The target was the ferric uptake regulation protein from Fibrobacteraceae.

Target sequence: MNLSESLKSKNIRPSIQRMRILDYLHSQKNHPTVDTIYEALHPEIPTLSRTTVYNTLQTFQKCHLVSALDFGDGSIHYDADTFPHIHFKCQECNAIHDVFVVPEDIQKHLEKGTILTSSQFYAFGICAKCAKKSR

Starting minibinder sequence: NKEAEAFLRFLKNAYEYMQQMARRYERQGKKEPADFAKYFMRVLANMARAVERMMKNPDVDEEYINRTIRAYRRYLAQLARRFAEIAREEKKKQ

Structure prediction before any mutation:
Amino acid sequence: MNLSESLKSKNIRPSIQRMRILDYLHSQKNHPTVDTIYEALHPEIPTLSRTTVYNTLQTFQKCHLVSALDFGDGSIHYDADTFPHIHFKCQECNAIHDVFVVPEDIQKHLEKGTILTSSQFYAFGICAKCAKKSR
Amino acid sequence: NKEAEAFLRFLKNAYEYMQQMARRYERQGKKEPADFAKYFMRVLANMARAVERMMKNPDVDEEYINRTIRAYRRYLAQLARRFAEIAREEKKKQ
């Protein structure tokens, strides 16, 4: 299933701008912010605005095509790998890495009858490169 | 990229298998394994899209694609083990 078909199957009308935003997320895997996506795509799409990027990402989030990541740093990051996994952020260099481990199933640890609508798993620390520098 | 093409074929076959399992469990009224099979299908579709887009982008390094595929295979193995556990638990309810 290609990207155009994925957008149609999620009841989203395809557009050049929406297709390019989703394609960027799938091919780059750099956990971008709105600004990161705008700066990358604006040279190719001069009519693209930050507002359009934001609204597109909100639509994608509602359709489960992207996940929003909040590391508590004042910016929202986005990921097209929507299956549950862990994101590590280095507190020194701010690099964000995927940790492709299936997280613990927390539903069975919640009160019976709880409706779990989403979960996100974050890890914070000092990456190996930064830890060597601060020895 | 032969490894990426092989992985996409594997994803397609796995998707079809999980679809059959979802339908079978739905017919049996077994909601938990049916829902997990549908979730598994969504993961497989997501991974297929990611690999297809990386393959079409000439700026994406082939070794990066292969490392991503290895990580994806490890994730899918974990998911398969959890599905097997759910299926065993459902059988015990008999």

Binding was never measured, and every structure and outcome described here is a computational prediction.

## Mutant 1: R53G

The starting design served as the first template, the design on which a swap was made and against which it was judged. R53G removed an arginine side chain from the binder's second helix that lay against target Leu3 and His26 and formed a salt bridge with Asp23. In this mutant, the predicted interaction with the target was greatly weakened. No reliable binding pose emerged, and the swap was discarded. Glycine can supply neither the charge nor the packing, and its flexibility may also have destabilized the helix.

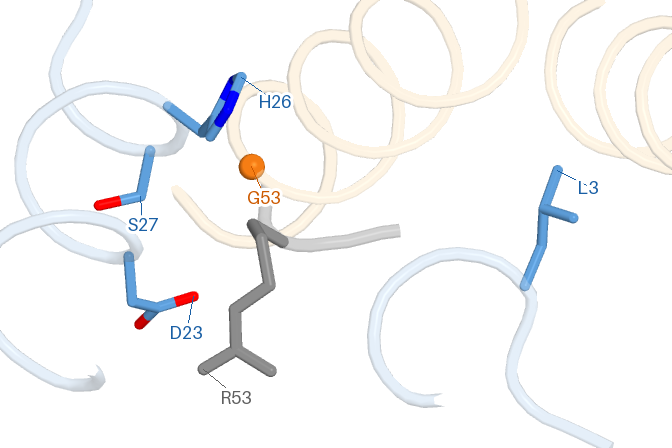
The R53G site, with the old side chain in gray, the new residue in orange, and target Leu3, Asp23, His26 and Ser27 in blue. Throughout, dashed lines are the polar contacts of just the one model drawn; a bond that most other predictions lack is treated as absent in the text.

## Mutant 2: R82N

R82N shortened a residue in the binder's third helix that hydrogen-bonded to the backbone of target Pro103. With this swap, the modelled complex seemed far more loosely bound. The binder could not be placed with any certainty, so Arg82 was retained. Asparagine can also donate a hydrogen bond, but it probably lacked the reach to make this one.

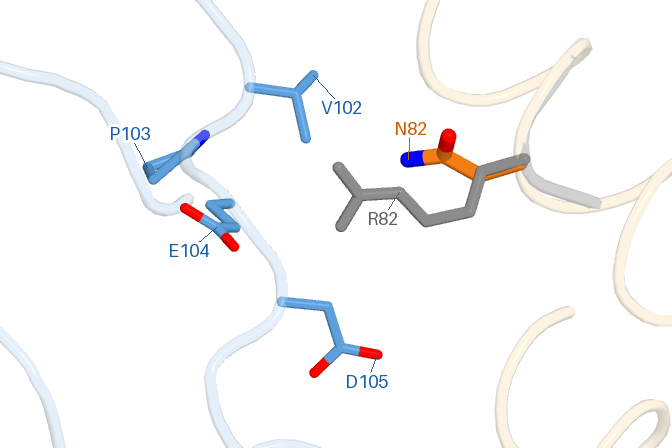
R82N overlaid on the template's pose, beside target Val102, Pro103, Glu104 and Asp105.

## Mutant 3: Y75I

Binder Tyr75, in the third helix, rested against target Phe83, Val101 and Val102 and hydrogen-bonded to the backbone of Pro84. For the binder carrying Y75I, the predicted association was strongly disfavored relative to the template. Its position on the target was unresolved, and the swap was dropped. Isoleucine is hydrophobic but has neither a broad ring nor a hydroxyl, which suggests that hydrophobicity alone was insufficient here.

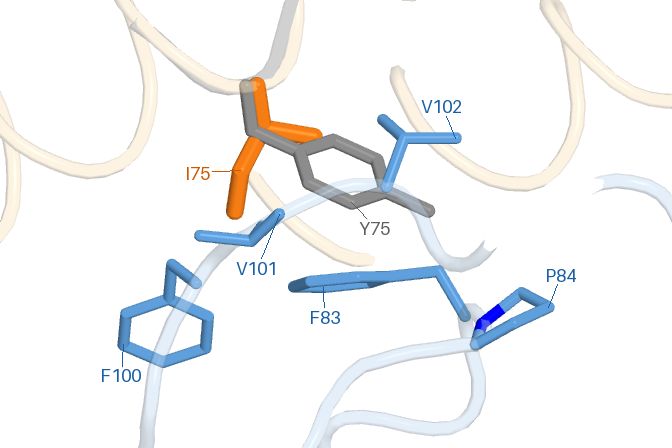
Y75I overlaid on the template's pose, among target Phe83, Pro84, Phe100, Val101 and Val102.

## Mutant 4: N57H

N57H altered the loop between the binder's second and third helices, where Asn57 touched target Ser27 and hydrogen-bonded to it. The interface after this swap was predicted to be much less stable. No dependable arrangement was found, and Asn57 stayed. The bulkier histidine ring may have been unable to reproduce the hydrogen-bonding geometry of the small amide.

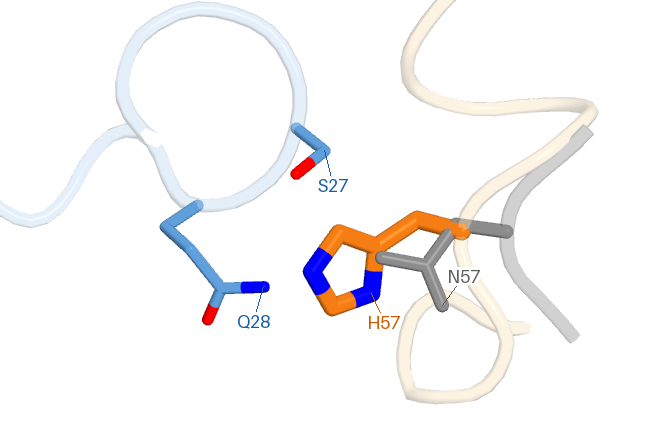
N57H overlaid on the template's pose, next to target Ser27 and Gln28.

## Mutant 5: Y39K

Tyr39, in the binder's second helix, lay against target Pro84. In the Y39K mutant, the computed interaction was sharply weakened. The prediction did not settle on a binding mode, and the template was kept. Aromatic rings stack well on proline, and a flexible, charged lysine was probably a poor substitute for that flat surface.

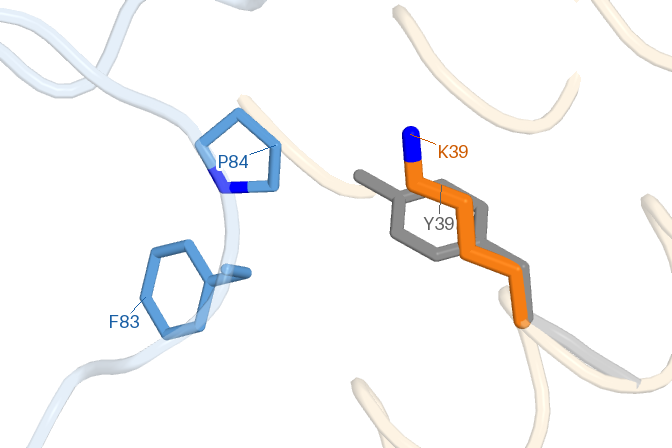
Y39K overlaid on the template's pose, near target Phe83 and Pro84.

## Mutant 6: R49K

R49K exchanged one positive residue for another in the binder's second helix, where Arg49 only grazed target Met1, Leu3, Ser6 and His26. With this swap, the modelled complex seemed about as tightly bound as before. The lysine packed against target His26, but brought no clear advantage and was not adopted. This peripheral position apparently accommodated either long, basic side chain.

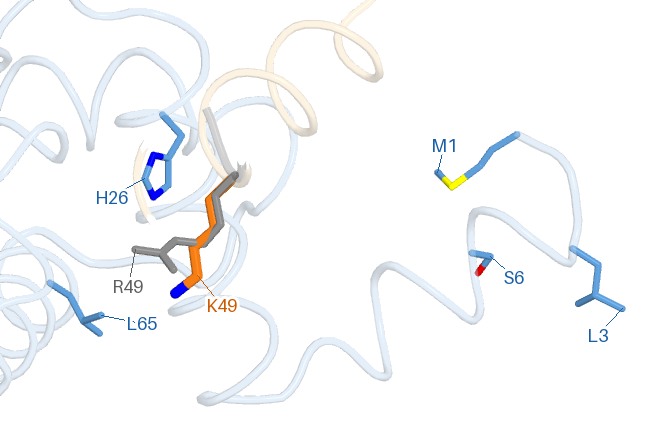
R49K with target Met1, Leu3, Ser6, His26 and Leu65.

## Mutant 7: Y39E

Y39E put an acidic residue in place of the binder tyrosine that rested on target Pro84. The predicted association of this mutant was heavily disfavored relative to the template. It yielded no trustworthy pose and was set aside. Since opposite charges at position 39 fared alike, loss of the ring against the proline is a likelier explanation than the sign of the charge.

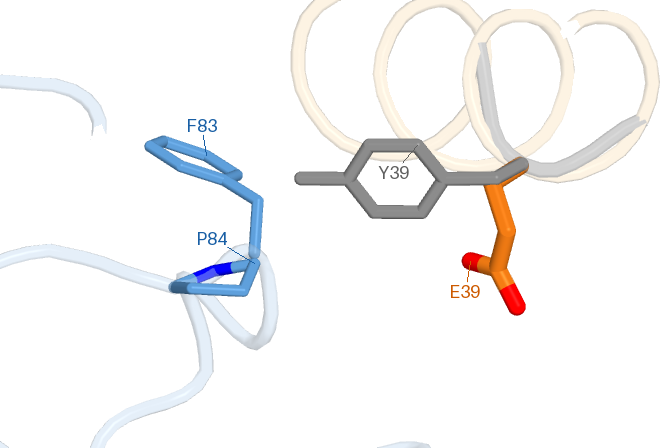
Y39E overlaid on the template's pose, near target Phe83 and Pro84.

## Mutant 8: N46V

Asn46, in the binder's second helix, hydrogen-bonded to target Thr82 and the backbone of Ala80 while touching Phe83. After N46V, the modelled interface appeared far less stable. The binder's placement became uncertain, and Asn46 was retained. Valine is similar in size but has no polar side-chain atoms, so the missing hydrogen bonds were the probable cause.

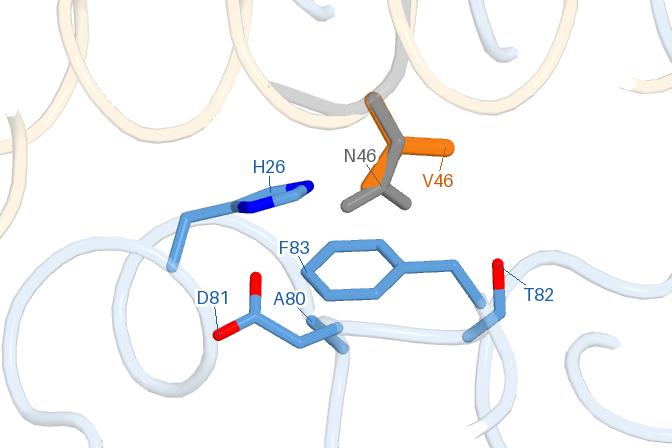
N46V overlaid on the template's pose, with target His26 and Ala80 through Phe83.

## Mutant 9: A50T

Ala50, in the binder's second helix, made only glancing contact with target His26, Lys29 and Asp81. In the A50T mutant, the predicted interaction was greatly strengthened. The threonine hydrogen-bonded to target His26 and Asp81 and packed against Lys29. Its hydroxyl apparently reached polar partners that alanine could not engage, linking two separate stretches of the target chain with little added bulk. This mutant became the template.

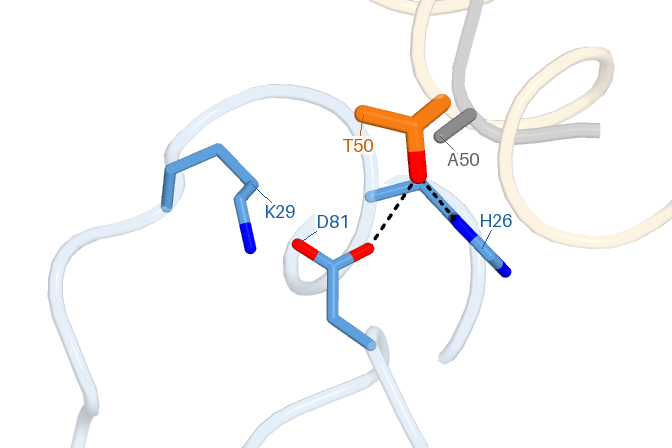
A50T with target His26, Lys29 and Asp81.

## Mutant 10: T50L

T50L replaced the binder's new threonine, which bonded to target His26 and Asp81 and leaned on Lys29. With leucine there, the modelled complex seemed much more loosely bound. No credible pose remained, and Thr50 was kept. Leucine probably crowded a small polar site while offering it no hydrogen bonds, so the benefit of threonine over alanine was unlikely to reflect size alone.

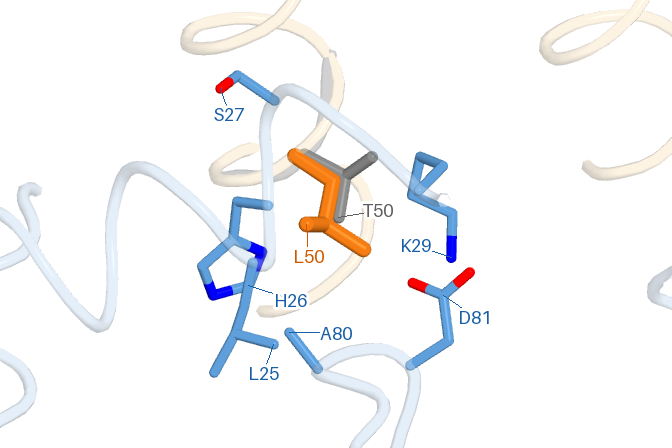
T50L overlaid on the template's pose, with target residues including His26, Lys29 and Asp81.

## Mutant 11: R82D

R82D reversed the charge of the binder arginine that reached the backbone of target Pro103. For this mutant, the computed association was disfavored relative to the template. The binder took up a different pose, in which Asp82 touched target Ser15 and formed a salt bridge with target Arg18. Like asparagine, aspartate was probably too short for the original contact, and it also lacks a side-chain donor. The new salt bridge belonged to a less favorable complex, and the swap was rejected.

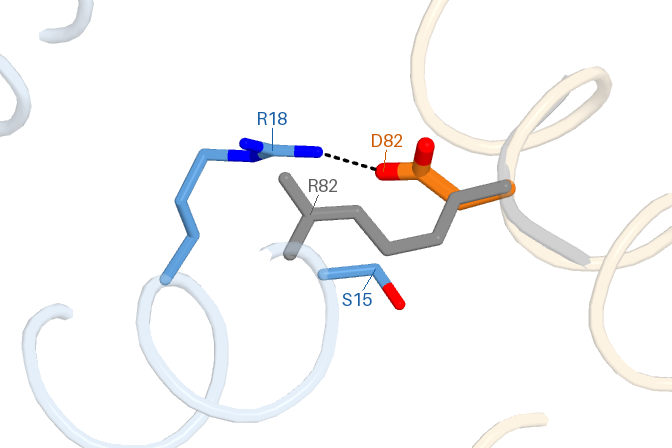
R82D beside target Ser15 and Arg18, with the template binder laid onto the mutant's pose.

## Mutant 12: V43M

Val43, in the binder's second helix, sat against target Phe83. The interface after V43M was predicted to be far less stable. The mutant had no well-defined binding mode and was not carried forward. Both residues are hydrophobic, so the likely difficulty was shape, with the longer methionine fitting poorly into a space suited to compact valine.

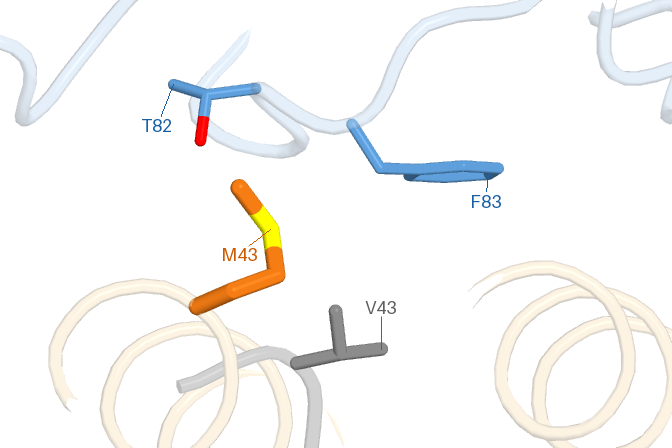
V43M with target Thr82 and Phe83.

## Mutant 13: N46Q

N46Q added a methylene group to the binder amide that bonded to target Ala80 and Thr82 and touched Phe83. In this mutant, the predicted interaction was severely weakened. Glutamine kept the bond to the target's Ala80 backbone and lay against Asp81, but lost the Thr82 and Phe83 contacts. Elsewhere, binder Asn57 gained packing against target Ser27. Together with N46V, this suggested that the site needed both the polarity and the length of asparagine, which was retained.

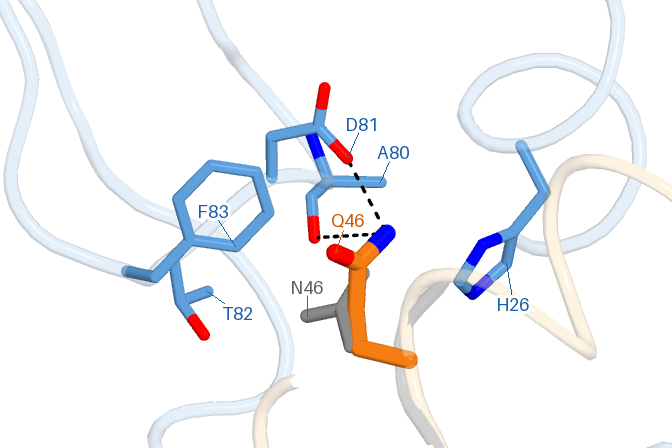
N46Q with target His26, Ala80, Asp81, Thr82 and Phe83.

## Mutant 14: Y64K

In the template, Tyr64 of the binder's third helix rested on target Lys29. With Y64K, the modelled complex seemed more tightly bound. The new lysine hydrogen-bonded to the backbone of target Gln28, while binder Asn57 and Thr68 gained packing against target Ser27 and Lys29, respectively. Exchanging a rigid ring for a flexible donor may have let this region settle closer to the target. The mutant, now A50T+Y64K, became the template.

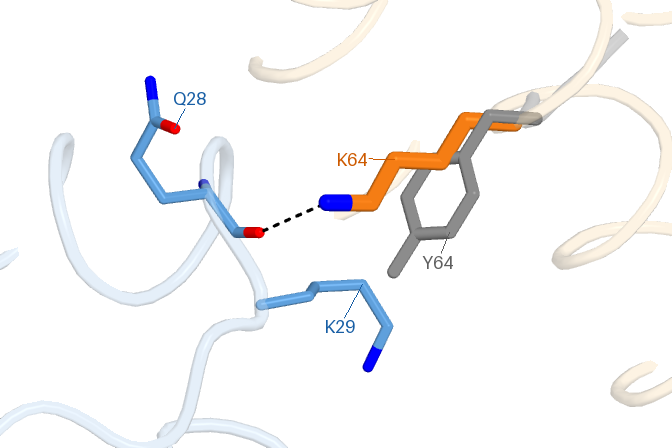
Y64K with target Gln28 and Lys29.

## Mutant 15: M54K

Met54, in the binder's second helix, lay across target Ser27 and Lys29. For the binder carrying M54K, the predicted association was strongly disfavored relative to the template. The lysine kept that packing and added a hydrogen bond to the target's Ser27 backbone. However, binder Thr50 lost its bond to target Asp81, binder Lys64 its bond to target Gln28, and binder Thr68 its contact with target Lys29. A positive charge so near that target lysine may have disturbed the surrounding network. Met54 stayed.

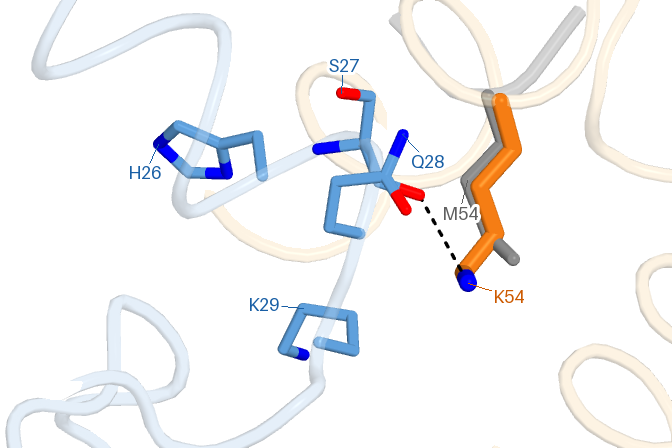
M54K with target His26, Ser27, Gln28 and Lys29.

## Mutant 16: T68K

T68K lengthened a residue in the binder's third helix that touched target Lys29. The modelled interface after this swap was plausibly less stable. The lysine kept that contact and formed salt bridges with target Asp81 and Asp98, while binder Thr50 and Gln78 gained hydrogen bonds to target Lys29 and the Phe100 backbone, respectively. Yet Thr50 lost its bond to target Asp81, and binder Met54 no longer packed against target Lys29. The new lysine may have competed with Thr50 for the aspartate, at a cost the added contacts did not repay. Thr68 was kept.

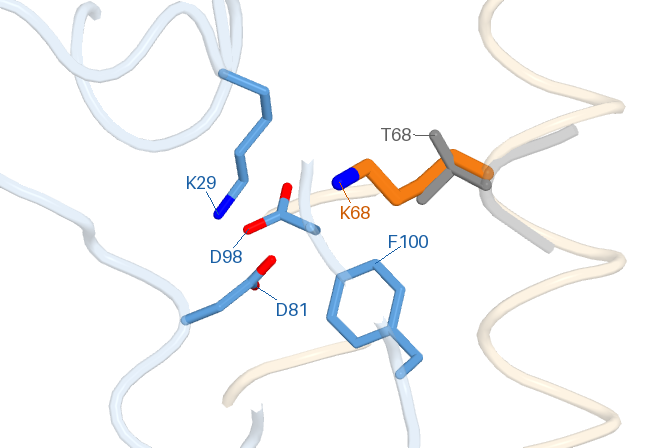
T68K with target Lys29, Asp81, Asp98 and Phe100.

## Mutant 17: R74V

Arg74, in the binder's third helix, had no consistent contact with the target. In the R74V mutant, the computed interaction was greatly weakened. The binder adopted a different pose, and valine likewise found no lasting partner, so contacts at this position did not explain the result. An indirect effect, perhaps through valine's lower helix propensity, was possible. The swap was discarded.

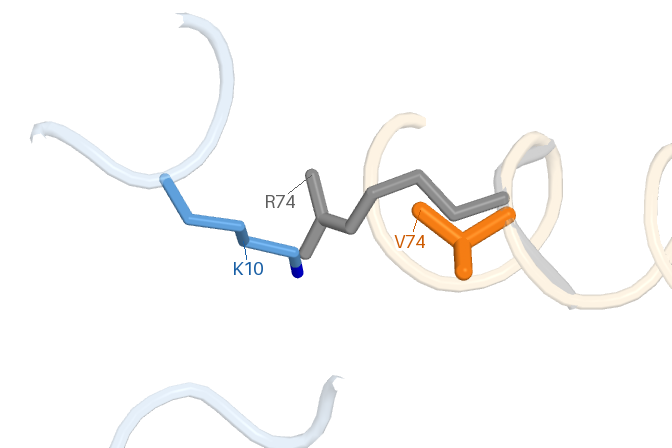
R74V with target Lys10, showing the template binder laid onto the mutant's pose.

## Mutant 18: L79D

Leu79, also in the binder's third helix, packed against target Val102. With L79D, the modelled complex seemed far more loosely bound. No reliable pose was obtained, and the leucine was retained. Aspartate probably gave up the hydrophobic contact and placed a charge where shedding water would be costly.

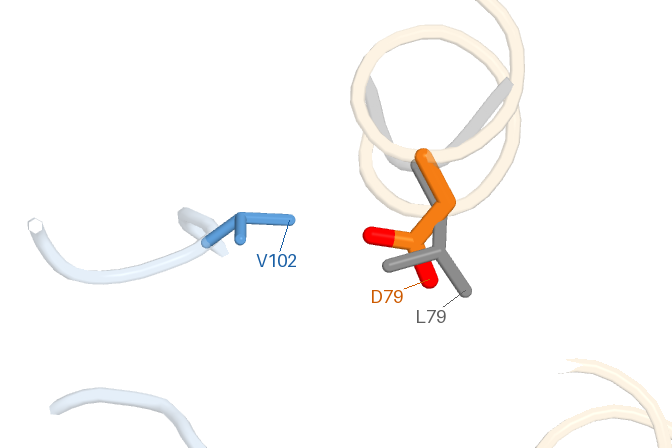
L79D overlaid on the template's pose, beside target Val102.

## Mutant 19: E52S

Glu52, in the binder's second helix, only brushed target Met1. For the binder carrying E52S, the predicted association was roughly on par with the template. Serine made the same marginal contact, suggesting that neither length nor charge mattered much at this edge of the interface. The template was left unchanged.

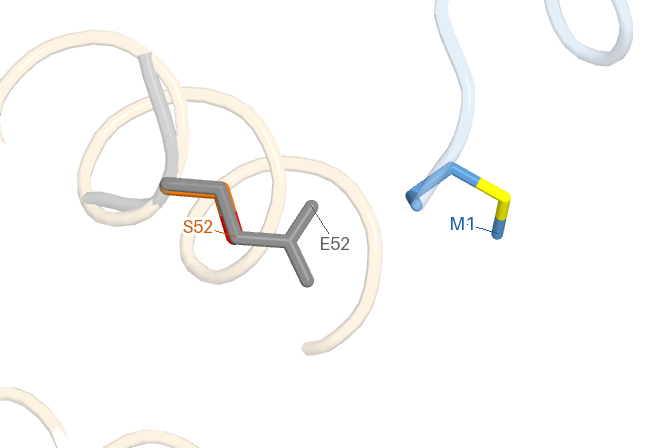
E52S with target Met1.

## What the predictions favored

The best design overall was A50T+Y64K. Its interface was modelled with confidence, and its predicted binding was far more favorable than that of the starting design.

Final minibinder sequence: NKEAEAFLRFLKNAYEYMQQMARRYERQGKKEPADFAKYFMRVLANMARTVERMMKNPDVDEEKINRTIRAYRRYLAQLARRFAEIAREEKKKQ

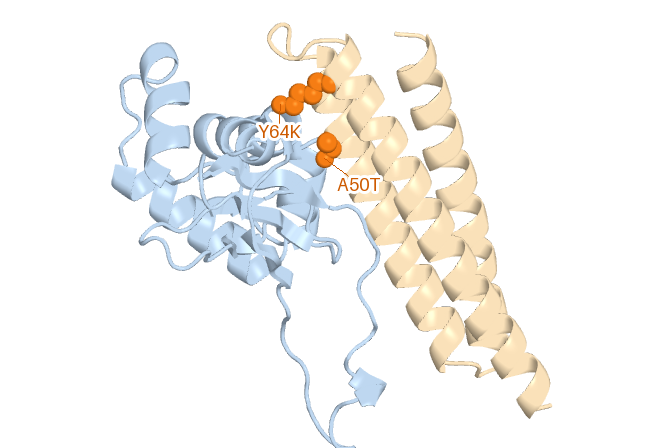
The whole final complex, with the target in pale blue, the binder in pale orange and the side chains changed by A50T+Y64K as orange spheres.

The predictions favored closely fitted aromatic and aliphatic side chains over the target's nonpolar surface at Phe83, Pro84 and Phe100 through Val102. On the binder, this meant tyrosines at positions 39 and 75, a compact valine at 43 and a hydrophobic leucine at 79, with the long Arg82 reaching the backbone of target Pro103. Binder Met47, Ala71, Tyr72 and Gln78 also lined this surface, although no swap tested them.

The target's polar region, around Asp23, His26 through Lys29 and Ala80 through Thr82, favored hydrogen-bonding groups of matching length. The preferred binder residues were short amides at 46 and 57, arginine at 53 for the salt bridge, a flexible lysine at 64 and, for the largest predicted gain, a small hydroxyl-bearing threonine at 50. Uncharged Met54 and Thr68 completed the binder's packing around target Lys29.

The changes to avoid, on these predictions, were charges at the binder's hydrophobic contacts, longer side chains at 43 and 46, a bulky nonpolar residue at 50, and lysines at 54 or 68, which made new bonds while breaking the one between binder Thr50 and target Asp81. Peripheral binder positions 49 and 52 tolerated the swaps tried, but Arg74 was better retained even though it had no steady partner on the target.